# Mutating a nanobody against a LexA repressor DNA-binding domain-containing protein

The target is a LexA repressor DNA-binding domain-containing protein from Pseudomonadota.

Target sequence: MSGTLMMSQKQIAIIRAIMRGNAEGDFVDLDELLKLLPYTTTKQSLQFSIRALIKHGLIEKRPREVRRGRARRVLAPTLLAYRLMGEGIPGT

Starting nanobody, numbered sequentially: QVQLQESGGGLVQAGGSLRLSCAASGSVSRYSVMTWYRQAPGKQREWVATMFNEGIIDYASSVEGRFTLSRDNAKNTVYLQMNSLKPEDTAVYYCNLRNALGQYWGQGTQVTVSS

This is the structural model for those sequences.
């Protein structure tokens, strides 16, 4: 346990979707992420999950970008997220 | 900096097979995510498959069971084996590498599947 990050299946799915990116190969905004997830959720519930992942240092906010006519928050994985996925996911 | 070179595209009859290669050179990060995209004429780019590591690979539903992603670490090369090809698979296929340092694209390789 010590030194091992424990993540739920939903958290793992969120990180994989963010690492995959959108169809253009860019980092996703929240609306794009909602469409990529393999489970049904609300935007509000997803925002809660994102805050937890940011707190754990797995996801970071990028500057807003204009997408589909509005400024959108862009999400990116951190170095820790890339390392975790490269070394495997604990508890699978 | 990282450079990506796709190869292996060509003309093939429906039902045939091709193997695409994406060779990476330069300062390739150990923890890189490799993705194939494709774009048919007049359509938006479409995600095909992503390798997070050798044990975790995601495929688009349209290609799952027919396409296989693999890696040769000694050559820094990712392969997309495409079997049971359909005319709908006709597109330019692009390799993408993404890591904490940046994102890199190849120039693409044309795949044409005749009916």
């Amino acid at each position: 346990m010590s030194g091992t990050l424990m993540m739920s299946q939903k958290q793992i799915a969120i990180i994989r979707a963010i690492m995959r990116g959108n169809a253009e190969g860019d980092f996703v905004d929240l609306d794009e992420l909602l469409k990529l997830l393999p489970y049904t959720t609300t935007k509000q519930s997803l925002q809660f999950s994102i805050r937890a992942l940011i707190k754990h240092g797995l996801i970071e906010k990028r500057p807003r970008e204009v997408r589909r006519g509005r400024a959108r928050r862009v999400l990116a994985p951190t170095l820790l997220a890339y390392r975790l996925m490269g070394e495997g996911i604990p508890g699978t | 900096q990282v450079q990506l070179q796709e190869s292996g595209g060509g003309l093939v009859q429906a039902g045939g097979s091709l193997r695409l290669s994406c060779a990476a050179s330069g300062s390739v990060s150990r923890y890189s995510v490799m993705t194939w995209y494709r774009q048919a004429p007049g359509k938006q780019r479409e995600w095909v498959a992503t390798m997070f590591n050798e044990g975790i690979i995601d495929y688009a539903s349209s290609v799952e069971g027919r396409f296989t992603l693999s890696r040769d670490n000694a050559k820094n090369t990712v392969y997309l084996q495409m079997n049971s090809l359909k005319p709908e698979d006709t597109a330019v296929y692009y390799c993408n590498l993404r890591n904490a340092l940046g994102q890199y694209w190849g120039q693409g390789t044309q795949v044409t599947v005749s009916s």

All structures and outcomes here are computed rather than measured, so real binding may differ.

1. With Y to L at position 31, V to M at 33 and F to I at 52, the complex is likely far looser than with the starting nanobody, which remains the template. Originally, binder Y31 lies against target Y82, R83 and G86 and hydrogen-bonds to E87, while binder V33 meets target Y82 and binder F52 covers target R16, M19 and M85. The mutant cannot be placed reliably, perhaps because two broad aromatic faces are gone.

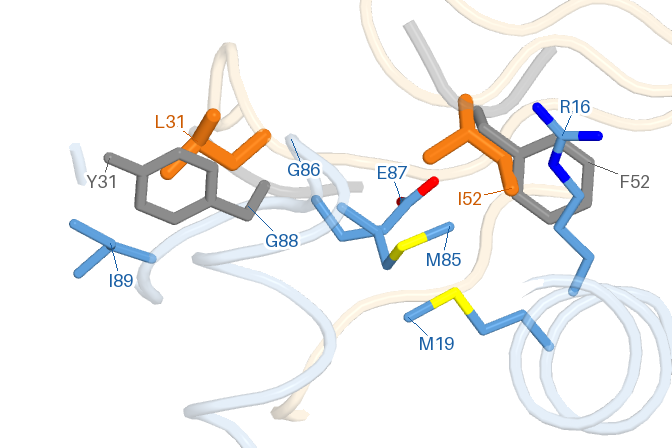
Y to L at position 31 and F to I at 52, with old side chains gray, new ones orange and target residues, including R16, M19 and E87, blue. Here and below, any dashes link polar atoms that lie close in one sampled model; the discussion ignores those that don't recur across predictions.

2. Owing to V to N at position 33, D to E at 58 and R to S at 98, the predicted complex weakens greatly. Template D58 forms a salt bridge with target R16, and template R98 hydrogen-bonds to the target backbone at M19 and G25. Serine probably lacks that reach, though no dependable pose emerges to confirm it.

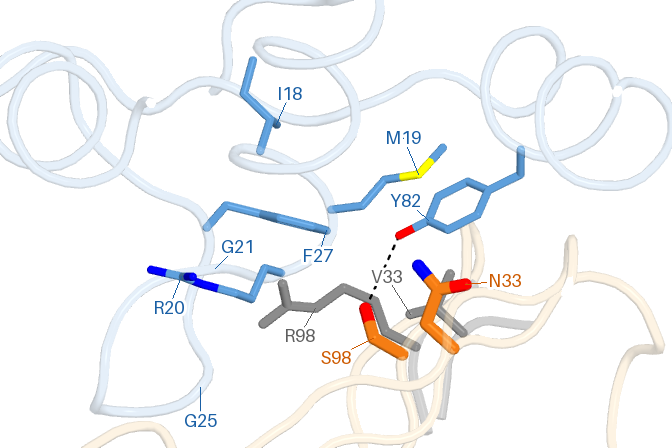
R to S at position 98 and V to N at 33, near target M19, G25 and Y82.

3. If Y to W at position 31 and I to L at 56 are introduced, predicted binding improves, and this design becomes the template. In CDR1, W31 gives up the hydrogen bond to target E87 but keeps the packing and extends it to L79. In CDR2, residue 56 shifts from target M85 to R16. The larger ring plausibly covers the target helix better, although either mutation could be responsible.

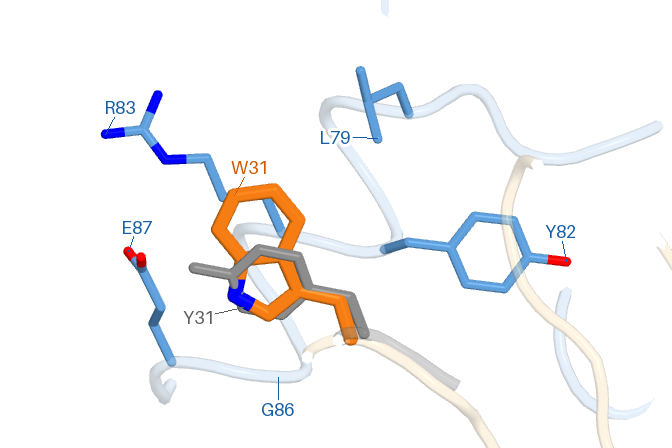
Y to W at position 31, near target L79, Y82, R83 and E87.

4. Under W to Q at position 31 and T to Y at 50, the interface is expected to become much weaker. Of the target patch beneath the tryptophan, glutamine retains only Y82. Binder Y50 rests against target R20, which threonine only grazed, but that apparently cannot compensate.

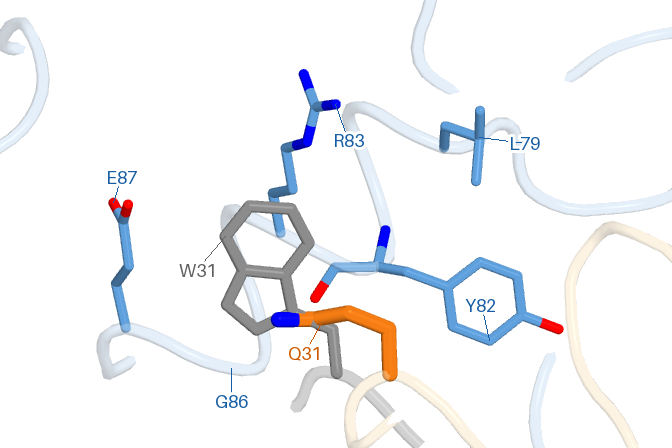
W to Q at position 31, near target L79, Y82 and R83.

5. The complex bearing F to Y at position 52, D to A at 58 and A to L at 100 is likely far looser than the template's. Alanine cannot keep the salt bridge to target R16, and leucine may crowd target L79 and Y82, where binder A100 sits. Without a trustworthy pose, both explanations are tentative.

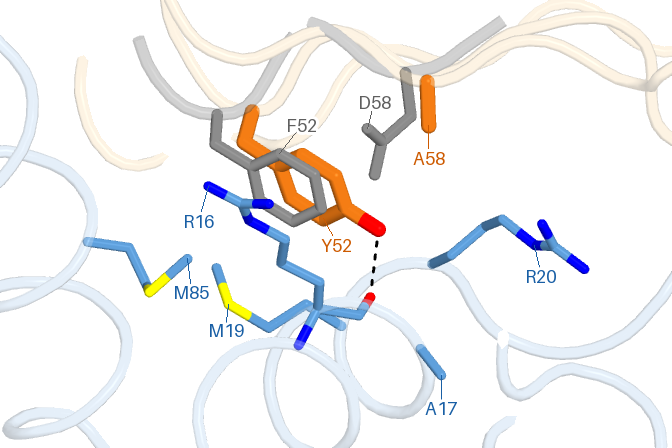
F to Y at position 52 and D to A at 58, near target R16 and M19.

6. Owing to F to W at position 52 and D to N at 58, the modelled complex weakens sharply. Binder W52 trades target M19 for R20, and the neutral asparagine loses the salt bridge. Binder W31 also slips off target L79, Y82 and R83, suggesting that the disturbance spreads beyond CDR2.

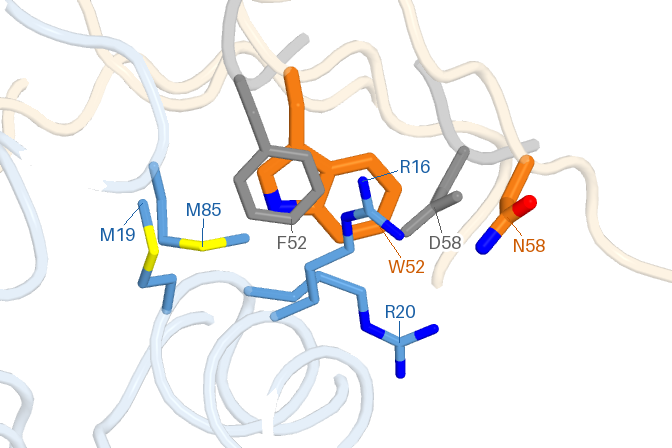
F to W at position 52 and D to N at 58, near target R16, M19 and R20.

7. If W to R at position 31, T to Y at 50 and N to V at 53 are introduced, predicted binding suffers badly. Valine has no side-chain group to replace binder N53's hydrogen bond to the target M85 backbone, and arginine would bring like charge near target R83. The binder's placement is too uncertain to check either idea.

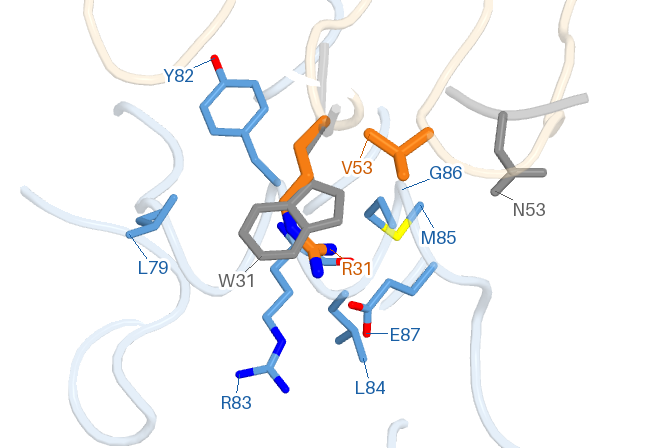
W to R at position 31 and N to V at 53, overlaid on the template's pose near target R83 and M85.

8. Under F to Q at position 52, R to I at 98 and A to K at 100, the interface is expected to become far weaker. No convincing pose is found. Possible causes include losing the ring on target R16 and M19, losing arginine's bonds to the target backbone, and placing a charge against target L79 and Y82.

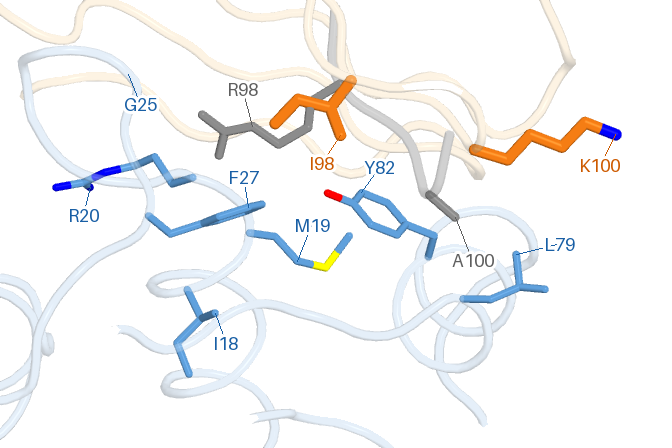
R to I at position 98 and A to K at 100, overlaid on the template's pose near target G25, F27 and Y82.

9. With N to F at position 53 and A to V at 100, the complex is likely much looser. Binder F53 touches target M19, Y82, M85 and G86 but forfeits the backbone hydrogen bond, while valine keeps alanine's partners. Binder W31 loses target E87 and binder R98 loses target Y82, so the added bulk may displace its neighbours.

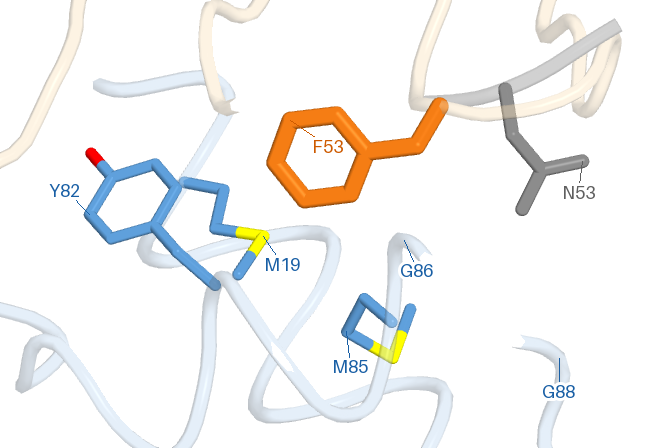
N to F at position 53, near target M19, Y82 and M85.

10. Owing to W to M at position 31 and Q to I at 103, the predicted complex weakens. Methionine holds only target Y82 and R83. In CDR3, isoleucine exchanges a hydrogen bond to the target G25 backbone for contact with F27, and binder R98 lets go of target M19 and F27. Hydrophobicity alone seems a poor substitute for shape and hydrogen bonding.

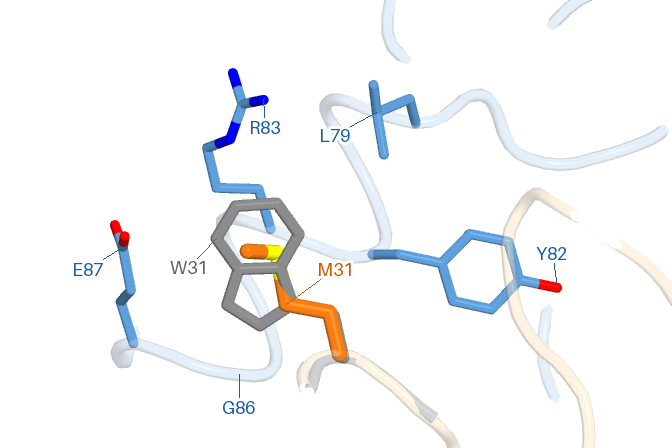
W to M at position 31, near target Y82, R83 and E87.

11. If T to S at position 50 and F to Y at 52 are introduced, predicted binding declines. Serine, like threonine, only brushes target R20. Tyrosine keeps the packing on target R16 and M19 and adds a hydrogen bond to the R16 backbone, so the contacts do not explain the loss.

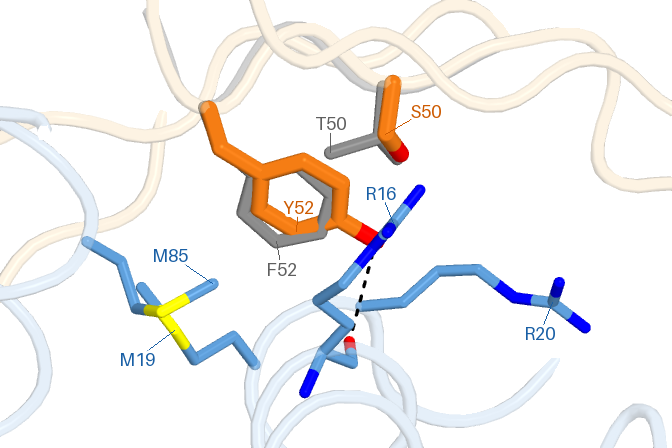
F to Y at position 52 and T to S at 50, near target R16, M19 and R20.

12. Under N to P at position 53, E to D at 54 and N to S at 99, the interface is expected to become stronger, giving a new template. Binder E54 had no stable partner, but D54 forms a salt bridge with target R16, replacing the one from binder D58, and a backbone-to-backbone hydrogen bond with target M85. Proline gives up asparagine's bond, settles against target M19 and may shape the loop to present the aspartate. Binder residue 99 still only skims target Y82.

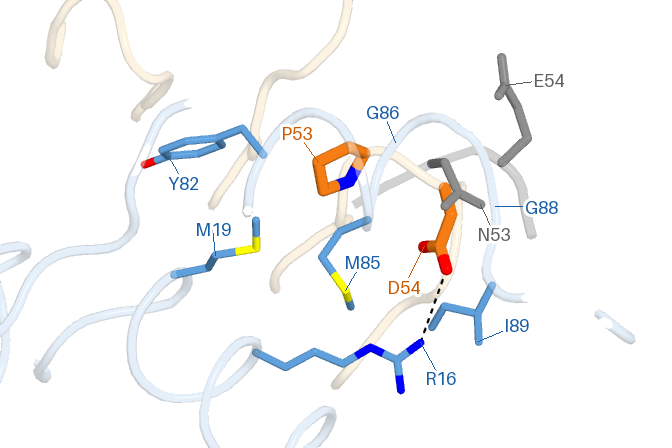
N to P at position 53 and E to D at 54, near target R16, M19 and M85.

13. The complex bearing V to I at position 33, P to A at 53 and D to E at 54 is likely looser. Isoleucine keeps valine's contacts with target M19 and Y82, alanine moves from target M19 to G86, and glutamate disengages. Binder D58 regains target R16 without rescuing the design. Charge alone therefore seems insufficient at 54, where length or loop shape probably matters too.

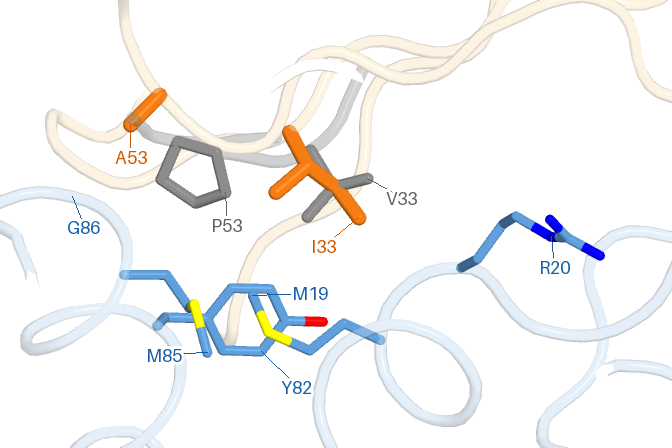
V to I at position 33 and P to A at 53, near target M19, Y82 and G86.

14. Owing to R to K at position 30, T to V at 50 and R to N at 98, the modelled complex weakens. Lysine loses a marginal contact with target E87, and valine stays on R20. Asparagine hydrogen-bonds to target Y82 and the M19 backbone but leaves G25 and F27, while binder R45 loses the target E24 backbone. A poorer grip on this target loop may be the cause.

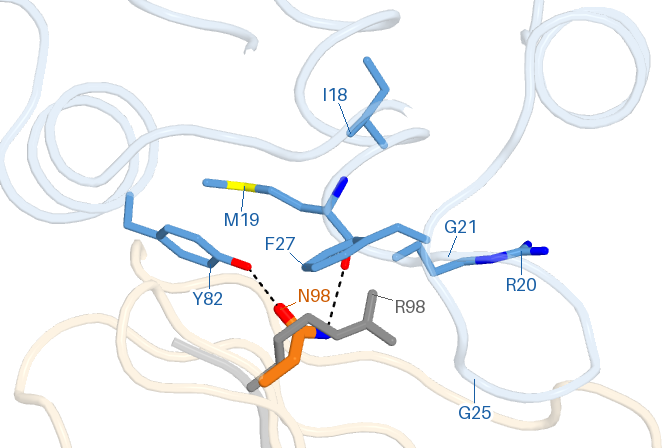
R to N at position 98, near target M19, G25, F27 and Y82.

15. If R to Y at position 98 and A to Y at 100 are introduced, predicted binding falls steeply. The tyrosines preserve packing on target F27, L79 and Y82, but the hydrogen bonds to the M19 and G25 backbone vanish. That loss is a plausible cause, although bulk at binder position 100 may contribute.

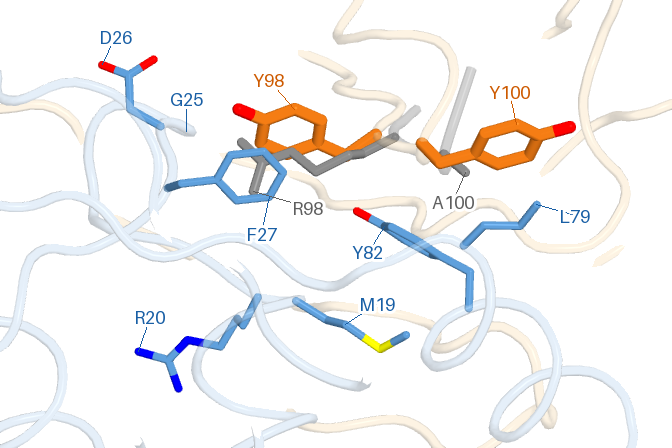
R to Y at position 98 and A to Y at 100, near target F27, L79 and Y82.

16. Under M to N at position 34, L to T at 56 and I to P at 57, the interface is expected to become stronger, and this design takes over as template. Threonine keeps leucine's contact with target R16 and adds a hydrogen bond, which suits a hydroxyl beside arginine. Binder residues 34 and 57 have no lasting target contact before or after, so any contribution is presumably indirect. The gain comes despite binder W31 losing target L79.

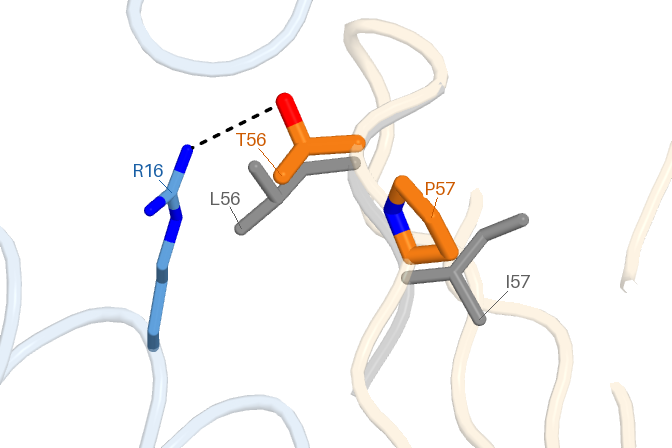
L to T at position 56 and I to P at 57, near target R16.

17. With W to S at position 31 and P to K at 53, the complex is likely far looser. Serine is probably too small to span target Y82, R83, G86 and E87, and lysine puts a flexible, charged chain where proline met target M19 and M85. No reliable pose is available to separate the effects.

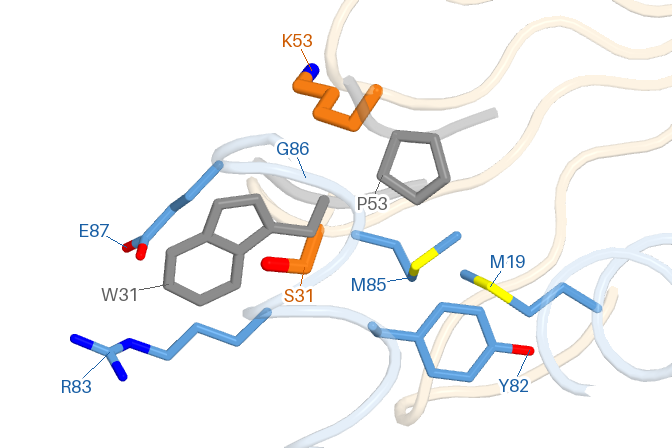
W to S at position 31 and P to K at 53, near target M19, Y82 and M85.

The best overall is design 16, which also carries the mutations of designs 3 and 12 and is predicted to bind far better than the starting nanobody.

Final sequence: QVQLQESGGGLVQAGGSLRLSCAASGSVSRWSVNTWYRQAPGKQREWVATMFPDGTPDYASSVEGRFTLSRDNAKNTVYLQMNSLKPEDTAVYYCNLRSALGQYWGQGTQVTVSS

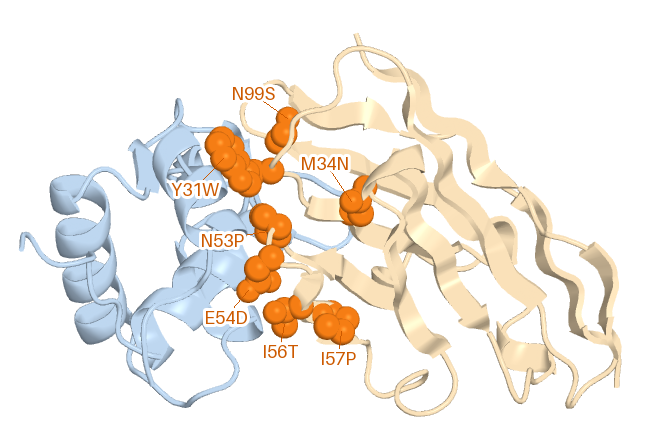
The final complex, with the target pale blue, the binder pale orange and side chains that differ from the start as orange spheres.

Because the mutations come in groups, preferences at single positions are inferences. The predictions favor a broad aromatic at binder position 31, tryptophan in the best design, over target Y82, R83, G86 and E87. In CDR2 they favor F52 and P53 against target M19, with D54 and T56 as charged and polar partners for target R16. In CDR3 they favor R98 and Q103, long hydrogen-bond donors that reach the target G25 backbone, and a small A100 against target L79 and Y82. Binder V33, T50 and framework residues Y37, R45, W47 and W105 complete the interface.

The predictions disfavor designs that drop the aromatic at binder position 31, replace F52 or R98, enlarge A100, or leave target R16 without an acidic partner. Extra packing is a poor trade here when it costs hydrogen bonds to the target backbone.